# Recognition of a bacterial mRNA interferase by an antibody Fv

The site on this bacterial mRNA interferase mixes charged side chains, nonpolar groups and exposed backbone across several strands and loops. A binder must cover this surface while compensating the polar groups that it takes out of water. All structures and binding outcomes here come from computation, not experiment.

Target: MAWRVKKLTPKRYEIYFADLNPTAGSEISKIRPVVIISDDAMNKYLETVVICPITSKIHPTWRSRLQIDCAGKQSEIAVDQIRTISKTRLKQKVDQLSNPQASQLRRMITEMYGE

Starting Fv: VH: QVQLVQSGAEVKKPGASVKVSCKASGYTFTRYGMHWVRQAPGQGLEWMGRIGFNSDTAKYAPRLQDRVTMTRDTSTSTVYMELSSLRSEDTAVYYCARLDFWDEDNPFGEDYWGQGTTVTVSS VL: DVVMTQSPLSLPVTLGQPASISCKSSQSLVAYGDITFLNWFQQRPGQSPRRLIYKVSNRDSGVPDRFSGSGSGTDFTLKISRVEAEDVGVYYCMQLTDLPYTFGQGTRLEIK

Structure prediction before any mutation:
Amino acid sequence: MAWRVKKLTPKRYEIYFADLNPTAGSEISKIRPVVIISDDAMNKYLETVVICPITSKIHPTWRSRLQIDCAGKQSEIAVDQIRTISKTRLKQKVDQLSNPQASQLRRMITEMYGE
Amino acid sequence: QVQLVQSGAEVKKPGASVKVSCKASGYTFTRYGMHWVRQAPGQGLEWMGRIGFNSDTAKYAPRLQDRVTMTRDTSTSTVYMELSSLRSEDTAVYYCARLDFWDEDNPFGEDYWGQGTTVTVSS
Amino acid sequence: DVVMTQSPLSLPVTLGQPASISCKSSQSLVAYGDITFLNWFQQRPGQSPRRLIYKVSNRDSGVPDRFSGSGSGTDFTLKISRVEAEDVGVYYCMQLTDLPYTFGQGTRLEIK
């Protein structure tokens, strides 16, 4: 009866540990933090979420990387590595973006993938 | 080798403030946050808060939020914890600790603790 | 706040005998999977705390294999298969799932 245990629906801009294995090539892998970027309606009704991985490998000159503090550790959101994952890959919430950080992330996504 | 060396013992009167330092060495200081944990005499451990790589990212225990401030100085690799409006129940040993529970290169890291700083608050 | 409740608070043990320490959380520490940020610490007399177990069951480097952790959800256990004199001290569980992070009250292990 695991589905009847109280579970939280992941919310946009929450940060979770997630298992990103297996991957191919230069894709970011391993168990690591990810930020939820799909909207809350998607997150409520679908079995998947859209995420950006978070890495502690700092590349300050890469325009696809957003500097953040993740659970007290210097980190980057890898906007260049957006992907859809199953909710079953999410393990534990560890942090959440501030409103300014969320705004920066939206602007970066629009610049890279939008008009 | 990682070391966390704390400032010496302090004796304070009620209503005063105390600022404890924790100097780090043996690792890239700007990559990790720092936790503060205290222990009153004969009592258990109490988590006080965490300062991240940026001082704007400090998180404090709600019981202490109005009285505690954590700061860092990257030029000296030192973290500070200041507790104001001291009361007798603030008498404790104060520890700084690097409690890392994720890292790409060492995913389970090791914890590191300072030697502790005794703060005594007495009238 | 998540309340961590340890039992027993005082644990006298004969050398060479097993010891078991219970830690219960006021709410589940599991969200979506099997990763639970529940750690165990040892504090020997006059020393700073030392992490023994991270994420429920993983021993830190240099921790003897007589120490083991187990549990899930709200119920967690630290076991020592054969207590040695050097094991005297206070043992704490700590959850790092929800802020504020919280410790159990501690279990004082003594040789009787």
């Amino acid at each position: 009866m695991a589905w009847r245990v109280k579970k939280l629906t992941p919310k946009r801009y929450e940060i979770y540990f997630a298992d990103l294995n297996p991957t191919a090539g230069s894709e970011i892998s391993k168990i690591r933090p990810v930020v939820i970027i799909s909207d809350d309606a998607m997150n409520k009704y679908l079995e998947t979420v859209v995420i950006c991985p978070i890495t502690s490998k700092i590349h300050p000159t890469w325009r696809s990387r957003l500097q953040i503090d993740c659970a007290g550790k210097q980190s980057e959101i890898a906007v260049d590595q957006i992907r859809t994952i199953s909710k079953t890959r999410l393990k534990q919430k560890v942090d959440q973006l501030s409103n300014p950080q969320a705004s920066q992330l939206r602007r970066m996504i629009t610049e890279m993938y939008g008009e | 080798q990682v070391q966390l060396v704390q400032s010496g013992a302090e004796v304070k009167k009620p209503g005063a403030s105390v600022k404890v330092s924790c100097k780090a060495s043996g690792y890239t200081f700007t990559r990790y946050g720092m936790h503060w944990v205290r222990q009153a005499p004969g009592q258990g451990l109490e988590w006080m808060g965490r300062i991240g790589f940026n001082s704007d990212t400090a998180k404090y225990a709600p019981r202490l939020q109005d009285r505690v401030t954590m700061t860092r100085d990257t030029s000296t690799s030192t973290v500070y914890m200041e507790l104001s409006s001291l009361r007798s129940e603030d008498t404790a040993v104060y520890y700084c600790a690097r409690l890392d529970f994720w890292d790409e290169d060492n995913p389970f890291g090791e914890d590191y603790w300072g030697q502790g700083t005794t703060v005594t608050v007495s009238s | 706040d998540v309340v961590m409740t340890q039992s027993p608070l005082s644990l006298p043990v004969t050398l060479g005998q097993p010891a078991s320490i219970s830690c219960k959380s006021s709410q589940s520490l599991v969200a979506y999977g099997d990763i639970t940020f529940l750690n165990w610490f040892q504090q020997r007399p006059g020393q700073s705390p030392r992490r023994l177990i991270y994420k429920v069951s993983n021993r830190d480097s240099g921790v003897p294999d007589r120490f083991s952790g187990s549990g899930s959800g709200t119920d967690f256990t630290l076991k020592i298969s054969r207590v040695e004199a050097e094991d005297v001290g206070v043992y704490y569980c700590m959850q790092l799932t929800d802020l504020p992070y919280t410790f159990g009250q501690g279990t004082r292990l003594e040789i009787k």

Numbering is sequential along each chain. Binder residues are marked VH or VL, and unmarked residues belong to the target. Each step is compared with the template, the best design so far, which changes only when mutations are adopted.

## 1. VL position 37

With F to Y at position 37 of VL, the Fv is predicted to bind more loosely. The phenylalanine lies against F17, Q92 and V94, whereas the variant has no reliable modelled placement. This largely nonpolar patch may accommodate a hydroxyl poorly.

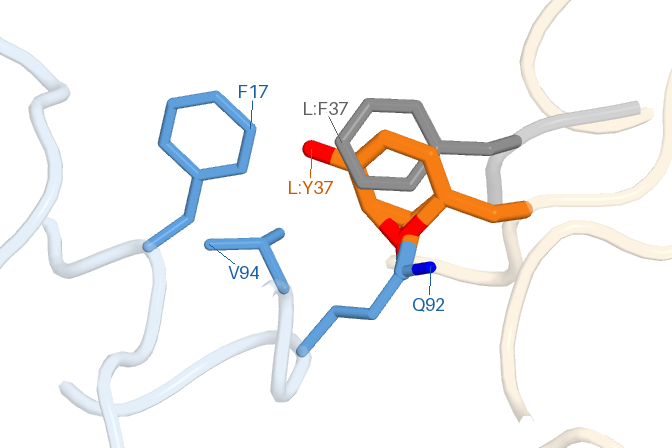
VL F to Y at position 37 near F17, Q92 and V94, with the old side chain gray, the new orange and target residues blue. Dashes in these pictures mark polar contacts in a single prediction; the text goes by what most predictions agree on, which may be fewer bonds.

## 2. VH positions 50 and 57

Under R to H at position 50 and T to H at position 57 of VH, predicted affinity moves downward. VH R50 touches A71 and G72, and VH T57 hydrogen-bonds to D69. The variant's geometry is uncertain, and neither histidine can be blamed alone.

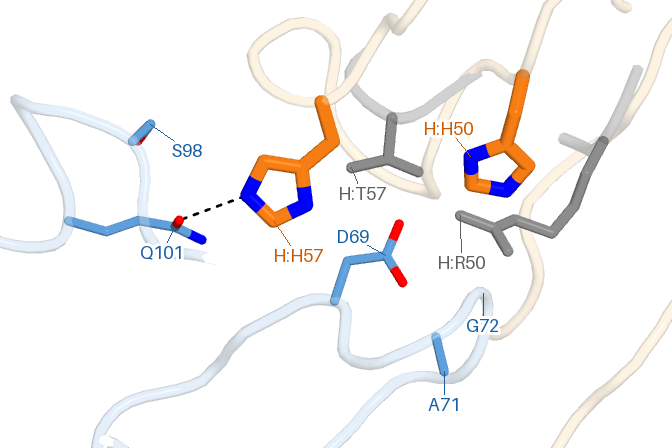
VH R to H at position 50 and T to H at position 57, near D69, A71 and G72.

## 3. VL position 37

The variant with F to I at position 37 of VL loses predicted affinity, and no dependable complex emerges. Since tyrosine also fares worse, the patch around F17 seems to prefer a plain aromatic ring.

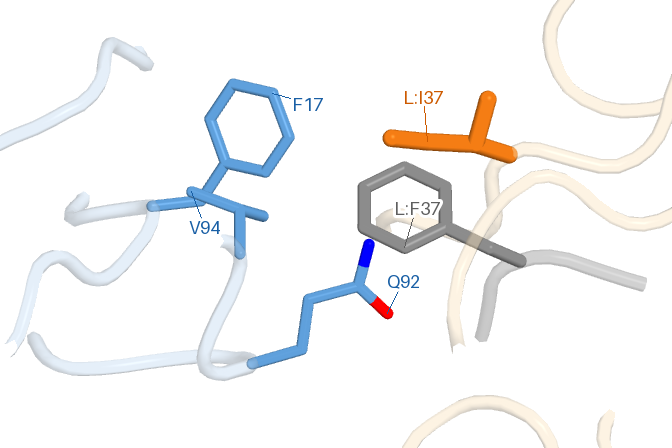
VL F to I at position 37, near F17, Q92 and V94.

## 4. VH position 54

What N to T at position 54 of VH does is leave predicted binding about as it was. Both side chains only graze D69, which suggests a peripheral position.

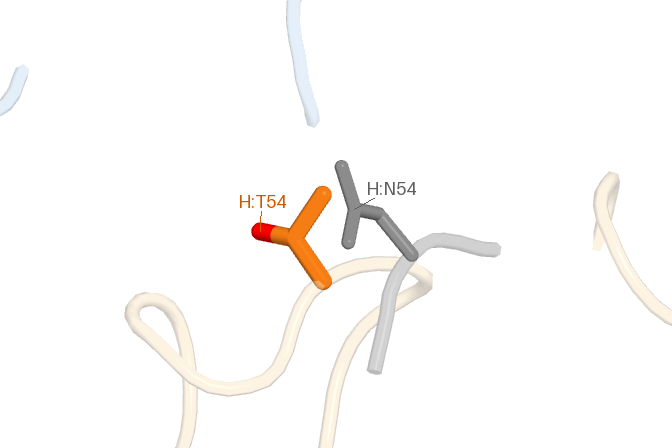
VH N to T at position 54, with no target residue close enough to draw.

## 5. VH position 104 and VL position 34

Pairing E to Q at position 104 of VH with D to W at position 34 of VL is computed to be affinity-lowering. VH E104 forms a salt bridge with R32 and hydrogen bonds with K30, T55 and S56, while VL D34 skims K91. Lost charge or added bulk could matter, but the variant cannot be placed reliably.

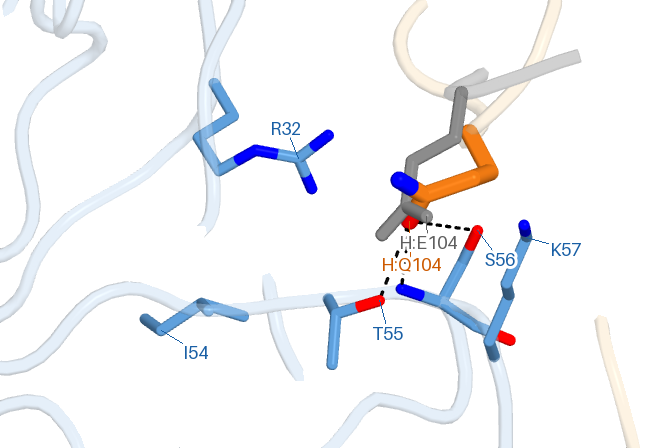
VH E to Q at position 104, near R32, T55 and S56.

## 6. VL positions 35 and 97

With I to E at position 35 and T to Q at position 97 of VL, the Fv is expected to bind more loosely. VL I35 rests on K91, and VL T97 brushes Q92 and K93. An acid beside lysine looks attractive, but there is no trustworthy structure to show such a pairing.

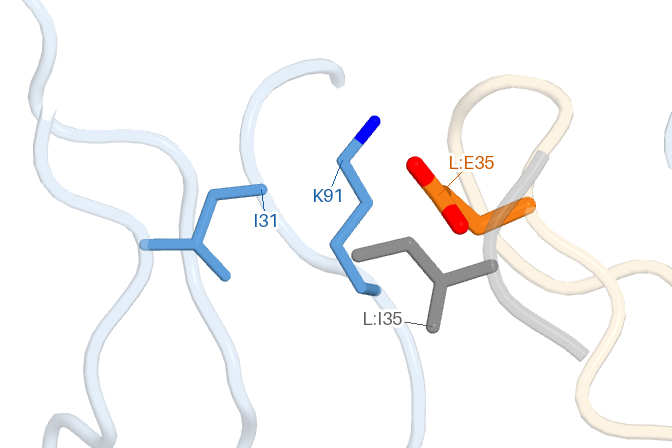
VL I to E at position 35, near I31 and K91.

## 7. VL positions 31 and 35

Under A to D at position 31 and I to L at position 35 of VL, predicted affinity moves upward. Where alanine simply leans on Q92, VL D31 hydrogen-bonds to Q92 and the backbone of K93. VL L35 keeps the K91 contact and reaches F17. Either the polar or the nonpolar gain may contribute, and both mutations enter the template.

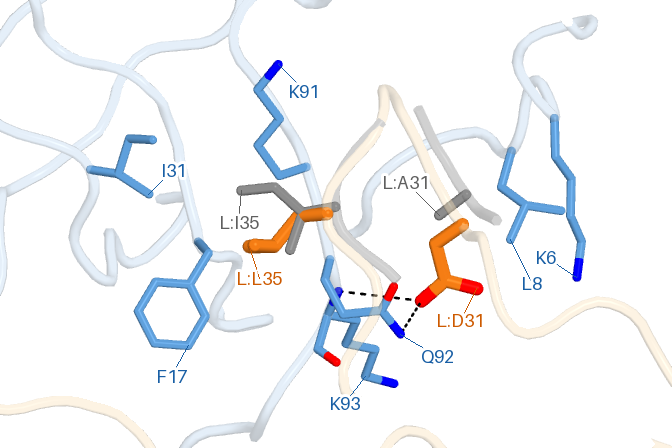
VL A to D at position 31 and I to L at position 35, near F17, K91, Q92 and K93.

## 8. VH positions 53 and 107

The variant with F to S at position 53 and P to I at position 107 of VH gains greatly in predicted affinity. VH S53 trades ring packing against D69 for an additional hydrogen bond to it, a natural role for a hydroxyl beside an acid. Neither residue at VH position 107 touches the target steadily.

Several contacts lapse, including the salt bridge from VH D103 to K73, so contacts alone do not explain so large a gain. Both mutations are adopted.

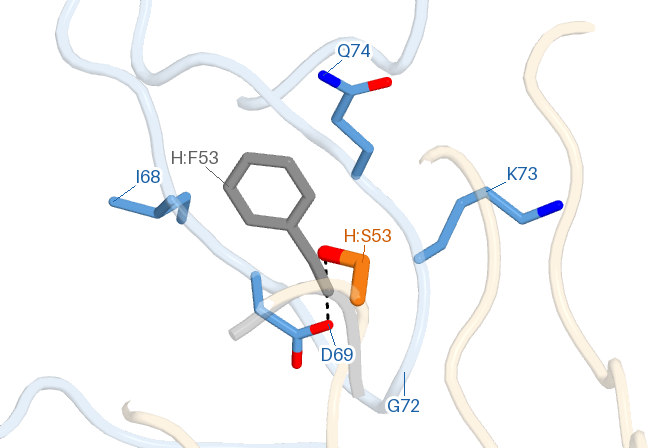
VH F to S at position 53, near D69, G72 and Q74.

## 9. VH positions 50 and 104

Combining R to L at position 50 with E to R at position 104 of VH is computed to be roughly affinity-preserving. Their respective salt bridges to D95 and R32 disappear, but VH D105 now pairs with R32 and VH D103 with K73. Neighbouring acids may therefore compensate. The template stays unchanged.

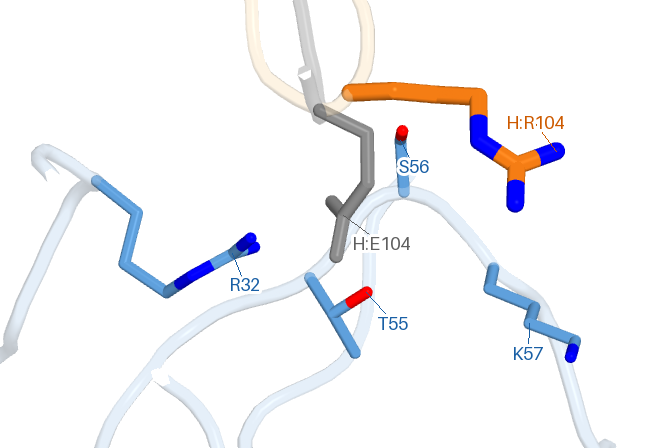
VH E to R at position 104, near R32, T55, S56 and K57.

## 10. VH position 52 and VL position 32

With G to N at position 52 of VH and Y to W at position 32 of VL, modelled binding is looser. VH N52 meets D69 as VH T57 loses it. VL W32 keeps the backbone pairing with K91 but gives up tyrosine's Y16 contact and hydrogen bond to the L8 backbone. Either mutation could carry the cost.

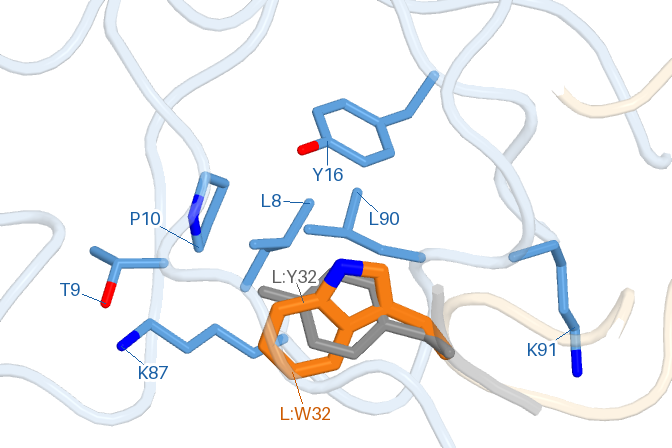
VL Y to W at position 32, near L8, Y16 and K91.

## 11. VH positions 31 and 59

Under R to T at position 31 and K to S at position 59 of VH, predicted affinity falls. VH T31 retains the backbone pairing with Q74 but lacks arginine's hydrogen bond to the S56 backbone, plausibly for want of reach. VH position 59 has no lasting contact either way, though an indirect effect remains possible.

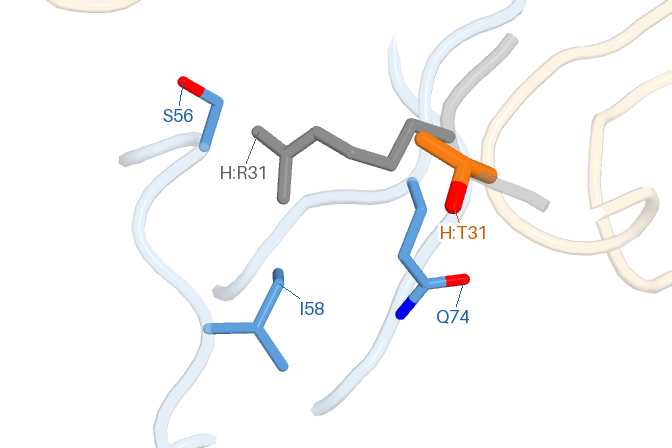
VH R to T at position 31, near S56, I58 and Q74.

## 12. VH positions 101 and 102

The variant with F to I at position 101 and W to Q at position 102 of VH loses predicted affinity. VH W102 spreads across a surface including F17, P33, I54 and T55, and hydrogen-bonds to C70 and K73. Glutamine retains only F17, while VH I101 keeps A71 but loses V94. The smaller side chains probably leave this region underfilled.

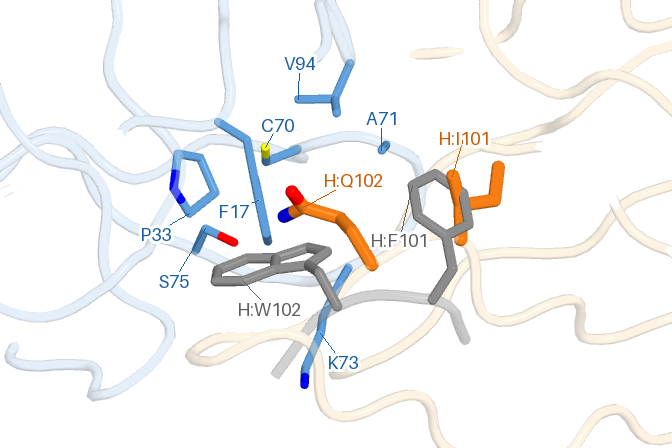
VH F to I at position 101 and W to Q at position 102, near F17, P33, A71 and V94.

## 13. VH position 53 and VL position 31

What S to F at position 53 of VH and D to A at position 31 of VL do is reduce predicted binding sharply. These reversions remove hydrogen bonds to D69, Q92 and K93. Because VH I107 and VL L35 remain, the result supports the two polar residues as a pair, without separating their shares.

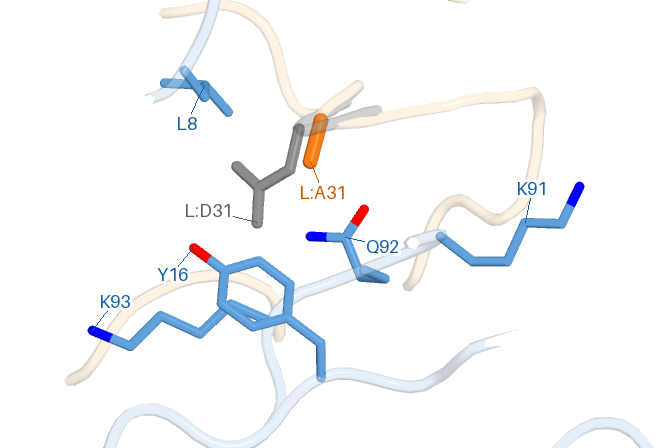
VL D to A at position 31, near L8, Q92 and K93.

## 14. VH position 30

The mutation T to Q at position 30 of VH is computed to be essentially affinity-preserving. Both residues scarcely reach Q74, and the template keeps threonine.

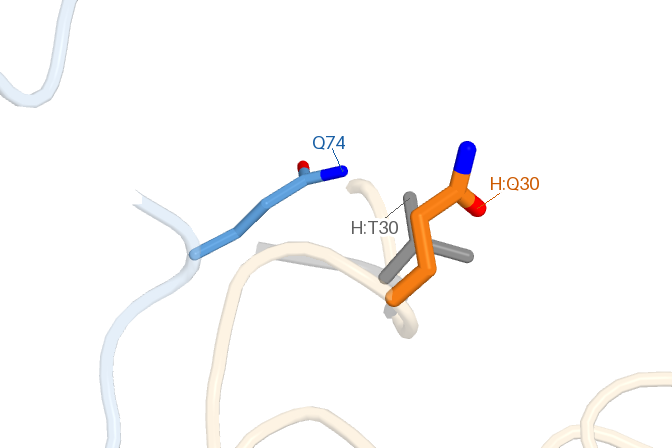
VH T to Q at position 30, near Q74.

## 15. VL positions 28 and 35

With S to I at position 28 and L to K at position 35 of VL, the Fv is predicted to bind more loosely. VL I28 loses a marginal contact with W3. VL K35 leaves F17, K91 and Q92 for I31, and VL D31 loses its hydrogen bonds to Q92. Together with step 6, this suggests that charge suits VL position 35 poorly, although neither step isolates it.

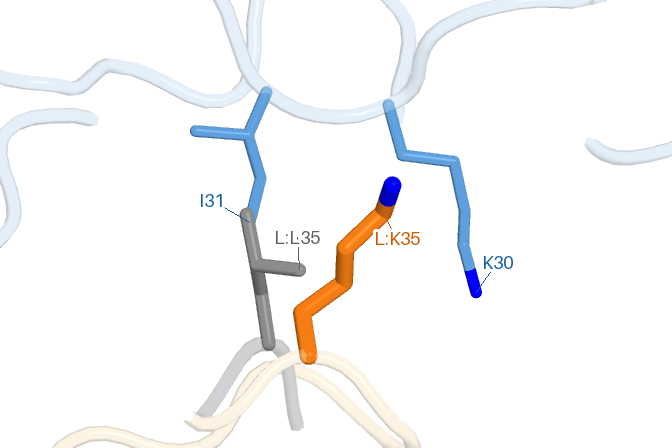
VL L to K at position 35 near K30 and I31, with the old binder overlaid on the new pose.

## 16. VH position 111

Under D to M at position 111 of VH, predicted affinity moves upward. Neither residue contacts the target consistently, but VH F101 regains contact with F17. The benefit may be indirect, perhaps through the shape of the CDR-H3 loop. The mutation is adopted.

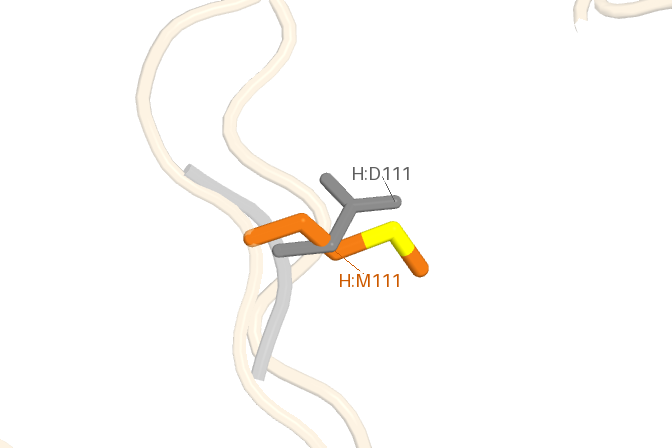
VH D to M at position 111, with no target residue close enough to draw.

## The resulting interface

The best design carries VH S53, I107 and M111 with VL D31 and L35, and is predicted to bind far better than the starting Fv.

Final Fv: VH: QVQLVQSGAEVKKPGASVKVSCKASGYTFTRYGMHWVRQAPGQGLEWMGRIGSNSDTAKYAPRLQDRVTMTRDTSTSTVYMELSSLRSEDTAVYYCARLDFWDEDNIFGEMYWGQGTTVTVSS VL: DVVMTQSPLSLPVTLGQPASISCKSSQSLVDYGDLTFLNWFQQRPGQSPRRLIYKVSNRDSGVPDRFSGSGSGTDFTLKISRVEAEDVGVYYCMQLTDLPYTFGQGTRLEIK

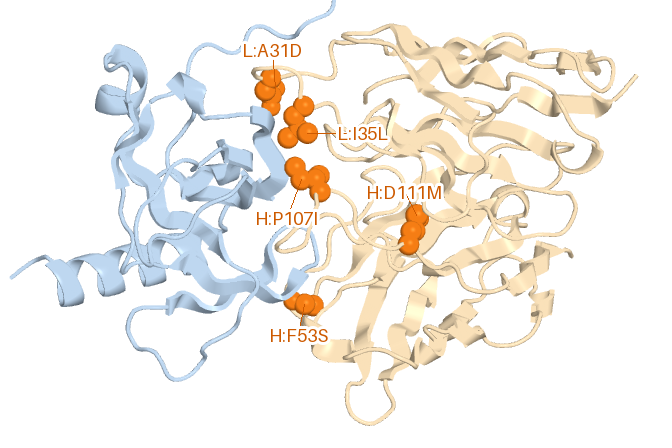
The final complex, with the target pale blue, the binder pale orange and side chains that differ from the start as orange spheres.

The predictions favor a nonpolar centre around F17, made of aromatic VH F101, VH W102 and VL F37 together with aliphatic VL L35. Around it they favor short hydrogen-bonding side chains, with VH S53 facing D69 and VL D31 facing Q92 and K93. They also support keeping VH R31 and VL Y32, which engage target backbone, and prefer methionine to aspartate at VH position 111. Acids in CDR-H3 meet R32 and K73, with apparent latitude in which acid serves.

The predictions argue against replacing VL F37 with tyrosine or isoleucine. On the less direct evidence of paired mutations, they also disfavor shrinking the CDR-H3 aromatics, placing charge at VL position 35, and exchanging the surrounding hydrogen bonds for nonpolar contact.